User: How can a nanobody grip a surface where hydrophobic helix side chains lie among basic residues, next to an acidic loop? The target is a bacterial ABM domain-containing protein.

Target sequence: MLVITRFRVHDVEGFRDRAAAALEVFQARKGFLAADLERNLDDEELWVLVTRWRDVGSYRRALQGYESKLVVVPLLSEAFDEPSAYEDPALL

Starting nanobody: EVQLVESGGGVVQPGRSLRLSCAASGFTLSKFDMHWVRQAPGKGLEWIGNIDTSGSTDYNPSLKSLVTISRDDSTNTLYLQMNSLRAEDTAIYYCARGPSPDGDDDKDLRLYWGKGTLVTVSS

This is the structural model for those sequences.
């Protein structure tokens, strides 16, 4: 299960700190598999956070934790308002 | 279409109270974990608290004594009560919808948020 979240970033240092804190919280959650935080090569203010999860339920539960509410929810509120969650089409 | 519209912001004096509203449309508010967040000038977003589908609330420890979150299911409206307002509470206040909990028919995992309402605490 894949989650793709895009951001317009004006304060790179502050954003990287908030994203690192959010990823630290996610890394401790059951079903977390991997993450990548990358900057667009053509638009230096455009960033993507890609996370991989065992299943949809693992990601949903990761967002509901108290530490996630303090750190991850504020970060995700900075993201573009767009669909972010993707599943393996073989599961259809 | 999911929409969230905050209201009730404005200029208030320090020490006063203010209640913000968030009108939800396109979904049943009580079926989702609902959040309040704020952004002070020149700062990042700060989580204020949430109310879950059971009506249980959690709050940022730094704000816990000053804020109360409630909802009215008959009007599909979320509320933020703020007491003893200080100049540092000057911010744009946003409501946000979290993902549906496990076992819900709605599998929308996207966070939705409103345009915000400005609160200015000034004497």
């Amino acid at each position: 299960m894949l989650v793709i979240t895009r951001f317009r970033v004006h304060d790179v240092e502050g954003f990287r700190d908030r994203a690192a804190a959010a990823l630290e919280v996610f890394q401790a959650r059951k079903g977390f598999l991997a993450a990548d935080l990358e900057r667009n090569l053509d638009d230096e203010e455009l960033w993507v956070l890609v996370t991989r999860w065992r299943d949809v339920g693992s990601y949903r539960r990761a967002l509901q934790g108290y530490e996630s509410k303090l750190v991850v929810v504020p970060l995700l509120s900075e993201a573009f308002d767009e669909p972010s969650a993707y599943e393996d089409p073989a599961l259809l | 279409e999911v929409q969230l519209v905050e209201s009730g912001g404005g200029v208030v004096q320090p020490g006063r109270s203010l209640r913000l509203s968030c009108a939800a449309s396109g979904f049943t508010l009580s079926k989702f974990d609902m959040h309040w967040v704020r952004q002070a000038p020149g700062k990042g977003l700060e989580w204020i608290g949430n109310i879950d589908t059971s009506g249980s609330t959690d709050y940022n420890p730094s704000l816990k004594s000053l804020v109360t979150i409630s909802r009215d299911d008959s009007t599909n409206t979320l509320y933020l009560q703020m007491n003893s307002l200080r100049a540092e509470d000057t911010a744009i206040y946003y409501c946000a919808r979290g993902p549906s909990p496990d076992g819900d028919d709605d599998k929308d995992l996207r966070l939705y948020w409103g345009k915000g309402t400005l609160v200015t605490v000034s004497s």

Reply: It has to cover the hydrophobic parts while leaving the charges solvated or paired. Every structure and binding change here is computed by a predictive model, and none is measured. Numbering runs sequentially along each chain, without an antibody scheme.

Initially, the binder's framework residues L45 and W47 rest on the target's helical stretch from Y66 to E78, while H35, N50 and D58 surround target K69. CDR3 reaches across to target R60 and the loop around E82. The best design at any point is the template for the next trial.

User: Does L109Q/R110V give the target a stronger partner than the starting design?

Reply: No, a far weaker one is predicted. In CDR3, L109 nestles against target V56, Y59, R60 and A85, and R110 lies along target E82 and P83. The variant cannot be placed reliably, so there are no new contacts to interpret, and neither substitution can be blamed alone.

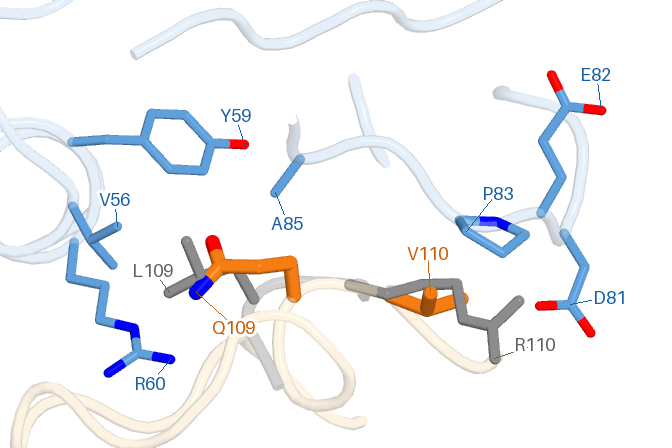
L109Q/R110V, with old side chains gray, new ones orange and target residues, including V56, R60 and E82, blue. Throughout, dashed lines are the polar contacts of just the one model drawn; the text goes by what most predictions agree on, which may be fewer bonds.

User: Does D33P/D108G reduce how well the binder holds onto the target?

Reply: No, the predicted hold becomes firmer, and this is the new template. In CDR1, D33 only grazes target K69, and P33 makes no lasting contact. Nor does either residue at CDR3 position 108. Elsewhere, binder R110 gains a hydrogen bond to the backbone of target D81, while D102 loses its salt bridges to target R60 and R61. The pair may act indirectly, through loop shape.

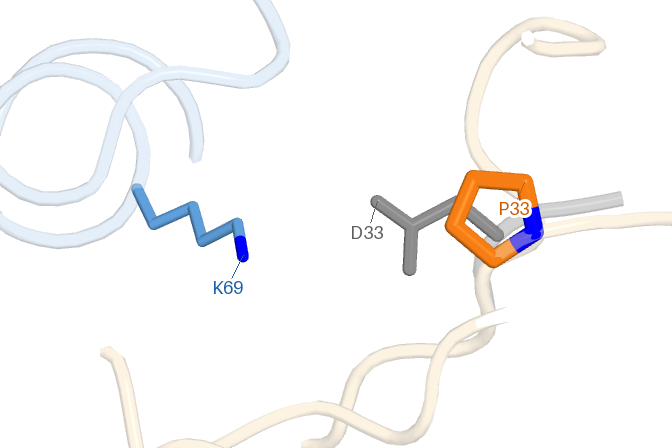
D33P, shown with target K69.

User: Up, down or flat: how does L109S/R110Q affect binding?

Reply: Far down, in the prediction. The trial removes both the leucine lying against target V56 and Y59 and the arginine paired with target D81, and no dependable bound arrangement emerges. Losing both may leave this end of CDR3 unanchored.

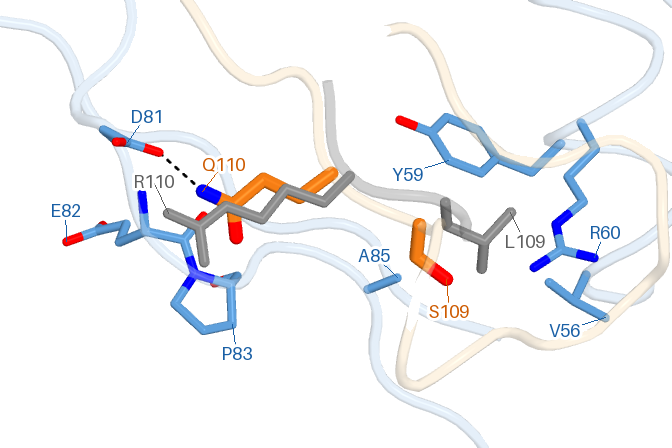
L109S/R110Q near target V56, Y59, R60 and D81.

User: Does L109N impair binding?

Reply: No, it greatly improves predicted binding and joins the template. N109 gives up leucine's contacts with target V56 and Y59, stays against A85 and hydrogen-bonds to R60. Further along CDR3, P99 now meets target R60 and bonds through its backbone to target Q64, which P101 also touches. The short amide suits an arginine partner and plausibly lets the loop settle against the helix.

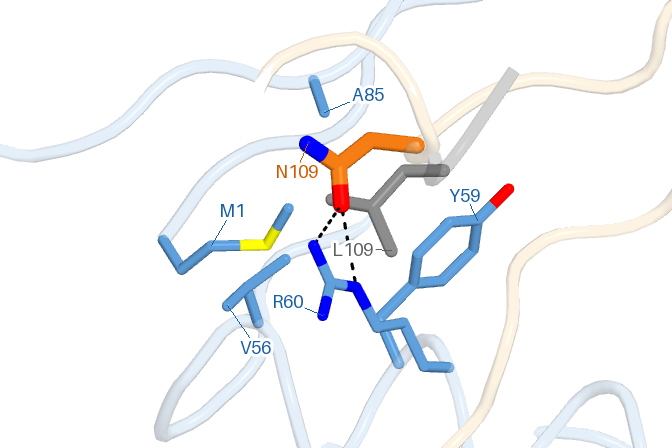
L109N among target V56, Y59, R60 and A85.

User: Does R110Q make a stronger partner than this template?

Reply: No, a much weaker one is expected. Glutamine hydrogen-bonds to target D81 and the backbone of E82, but the salt bridge to D81 and the contact with P83 disappear. Binder P99 and P101 also lose their packing against target R60 and Q64, respectively. In this template, arginine seems to help seat the wider loop.

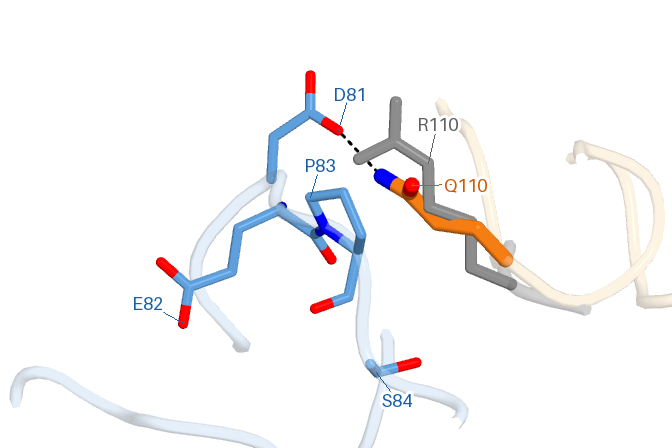
R110Q beside target D81, E82, P83 and S84.

User: Does N109W loosen the binder's hold?

Reply: Yes, the modelled hold is sharply reduced. The amide that bonds to target R60 is gone, and the variant finds no convincing placement. Tryptophan is probably too bulky for the space by target R60 and A85.

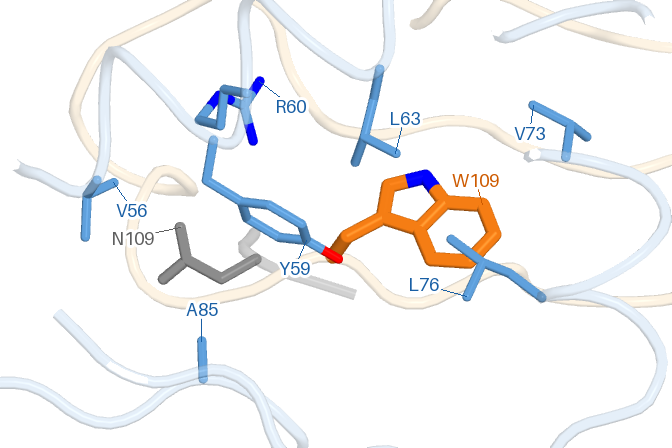
N109W with target V56, Y59, R60, L63 and A85.

User: Is binding up, down or flat with H35E/P101T?

Reply: Down, by a large predicted margin. In the template, H35 of CDR1 touches target K69 and V73, and P101 rests on target Q64. A glutamate near lysine might look attractive, but the variant's binding geometry is too uncertain to show any pairing. Either substitution could be responsible.

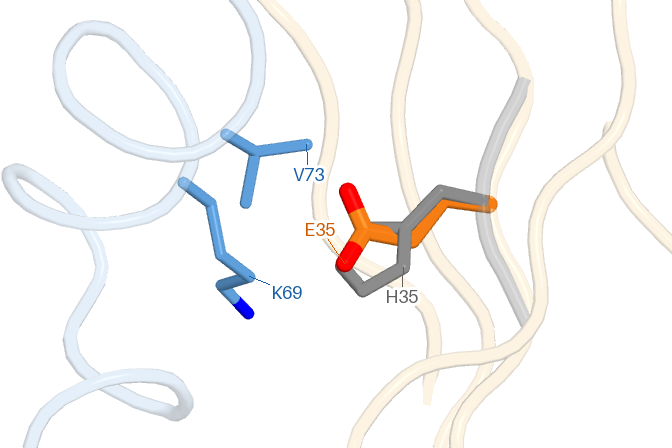
H35E near target K69 and V73, with the variant laid onto the earlier design's pose.

User: Does Y59R/G108Y impair binding?

Reply: Yes, computed binding is badly impaired. Binder Y59, in CDR2, hydrogen-bonds to target Y66 through its backbone, and arginine keeps that bond. G108 brushes target R60, whereas Y108 finds no steady partner, and binder P99 slips off R60. These small changes do not explain so large a drop.

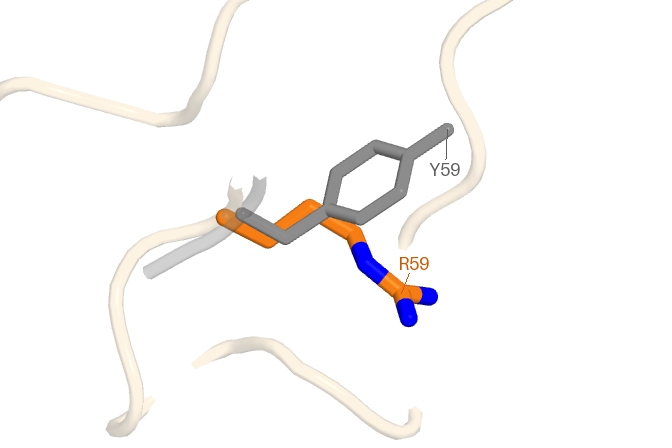
Binder Y59R, with no target residue close enough to be drawn.

User: Does the target get a stronger partner from N109L/L111I?

Reply: No, a weaker one is predicted. Leucine regains target V56 and Y59 but loses the hydrogen bond to R60, and the contacts that binder P99 and P101 gained with N109 vanish. I111 touches target L76 just as L111 does. This reversal suggests position 109 is the cause, although L111I may contribute.

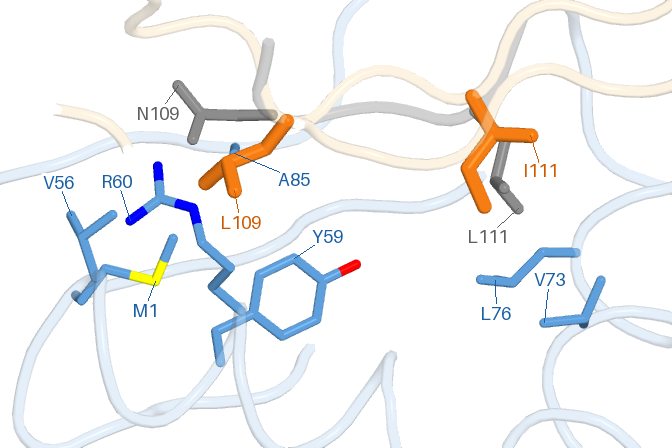
N109L/L111I with target V56, Y59, R60, L76 and A85.

User: Does P33H/P101Y reduce the hold on the target?

Reply: Yes, the expected hold is greatly reduced. Binder P101 sits against target Q64, with P33 just within reach of it. With both replaced, no trustworthy complex is modelled. Larger aromatic rings may crowd this area, or the loops may miss proline's backbone restraint.

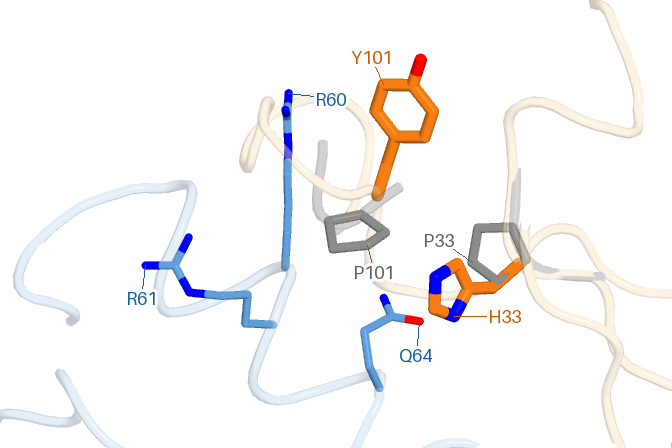
P33H/P101Y near target R60, R61 and Q64, with the variant overlaid on the earlier design's pose.

User: Up, down or flat for N109I/R110Q?

Reply: Steeply down, as computed. I109 makes leucine-like contacts with target V56, Y59, R60 and A85 but lacks asparagine's hydrogen bond. Q110 only skims the acidic loop where arginine forms a salt bridge, and binder P99 and P101 let go of target R60 and Q64. R110Q is already costly alone, so isoleucine's share is unclear.

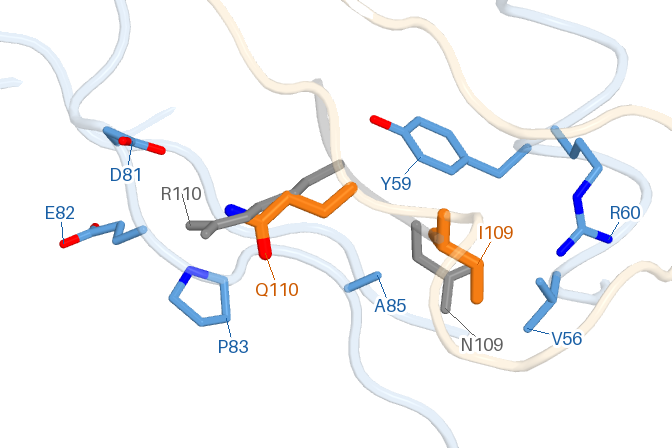
N109I/R110Q with target V56, R60, D81, E82 and A85.

User: Is binding impaired by N50H/Y59R?

Reply: Yes, severely, according to the prediction. In CDR2, N50 hydrogen-bonds to target K69, and the backbone of binder Y59 bonds to target Y66. The variant has no reliable position on the target. Histidine may fit poorly beside the lysine, but Y59R also appears in another losing pair, so the cause is unresolved.

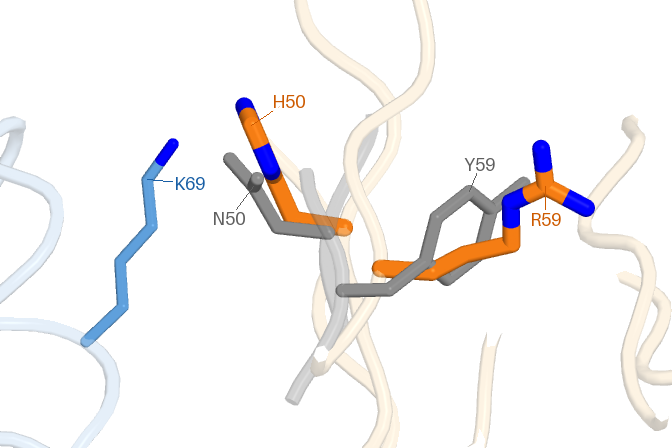
Binder N50H/Y59R, shown with target K69.

User: Does N109V/R110Q offer a stronger partner than the template?

Reply: No, the modelled partner is weaker. V109 touches target Y59 and A85 without bonding to R60, and Q110 trades the salt bridge for a hydrogen bond to the backbone of target E82. Binder P99 and P101 again lose contacts, while the backbone of K107 gains a bond to target R60. The drop is smaller than with R110Q alone, so asparagine's advantage may depend on its neighbours.

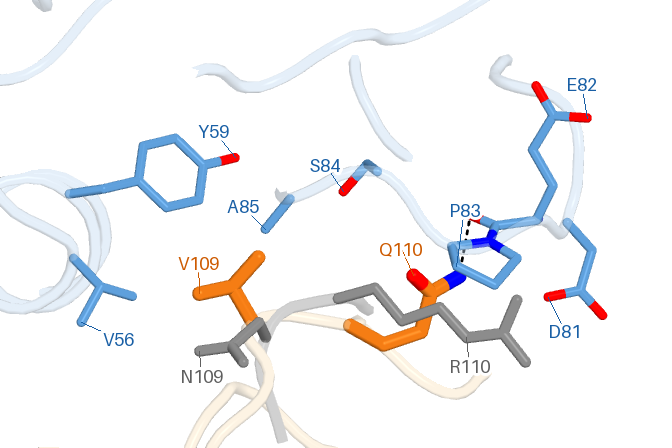
N109V/R110Q beside target Y59, D81, E82 and A85.

User: Does P101D weaken the hold?

Reply: Yes, the predicted hold is reduced. Aspartate still touches target Q64, and the backbone of binder D102 gains a bond to target R60. However, R60 loses its contact with binder P99 and its bond to the G103 backbone. Proline's shape seems more useful here than a negative charge near the target's arginines.

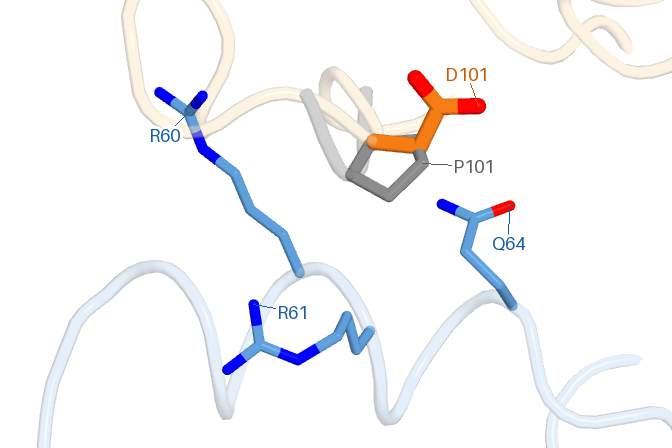
P101D with target R60, R61 and Q64.

User: Does G98L/R110Q send binding up, down or leave it flat?

Reply: Up, in the prediction, and both substitutions enter the template. In CDR3, G98 has no stable contact, whereas L98 lightly brushes target L63 and V73. Q110 replaces the salt bridge to target D81 with a hydrogen bond and stays against E82 and P83. The backbone of binder K107 gains a bond to target R60.

Since R110Q alone does far worse on the same template, G98L accounts for the difference. Its faint contacts hardly explain that, but leucine may brace the loop, as P99 and P101 keep their contacts this time.

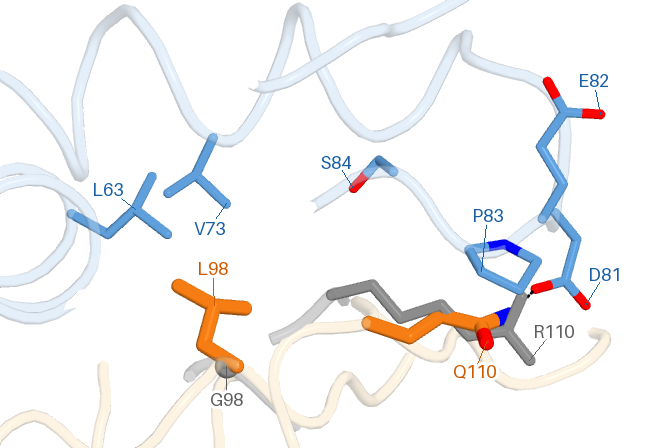
G98L/R110Q with target L63, V73, D81, E82 and P83.

User: Does H35E/D105W impair binding?

Reply: Yes, predicted binding is heavily impaired, so the template stands. Binder H35 lies against target K69, and the backbone of D105 bonds to target R60. The variant cannot be positioned with confidence. H35E is common to this pair and an earlier losing one, which casts suspicion on it, but tryptophan could also disturb CDR3.

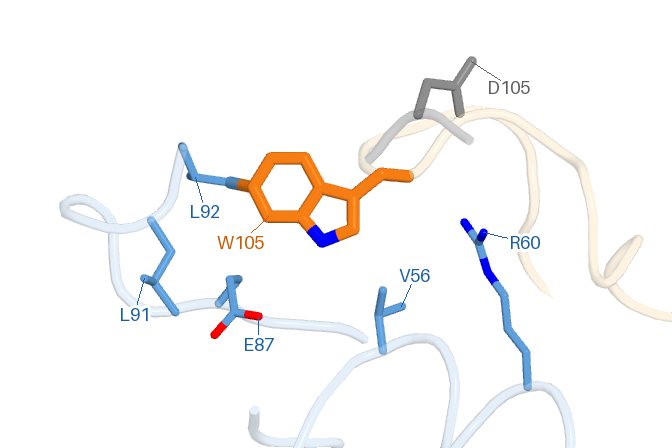
D105W near target V56, R60, E87, L91 and L92.

User: Which design is best overall, and what does this target want from a binder?

Reply: The best carries D33P/G98L/D108G/L109N/R110Q. It is predicted to bind far better than the start, with a confidently modelled interface.

Final sequence: EVQLVESGGGVVQPGRSLRLSCAASGFTLSKFPMHWVRQAPGKGLEWIGNIDTSGSTDYNPSLKSLVTISRDDSTNTLYLQMNSLRAEDTAIYYCARLPSPDGDDDKGNQLYWGKGTLVTVSS

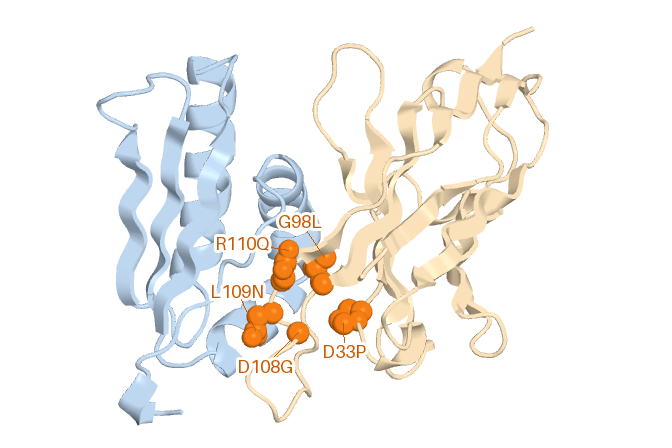
The whole final complex, with the target pale blue, the binder pale orange and side chains that differ from the start as orange spheres.

The predictions favor hydrophobic cover along the target's helices: binder W47 against Y66 and L70, binder L45 against P74, and binder L111 against L76. Around target K69, they favor keeping the binder's H35 ring, N50 amide and D58 carboxylate.

In CDR3, they favor a loop that offers target R60 hydrogen bonds, from the backbones of G103, D105 and K107 and from a short amide at 109. Prolines at 99 and 101 sit against target L63 and Q64. Binder position 110 faces target D81 and does well as arginine, or as glutamine when L98 accompanies it. P33 and G108 help as a pair, apparently by shaping the loops.

They disfavor tryptophan at binder position 109, aspartate at 101, and removing the arginine at 110 while 98 remains glycine. H35E and Y59R are also best avoided, though the evidence against them comes only from paired substitutions.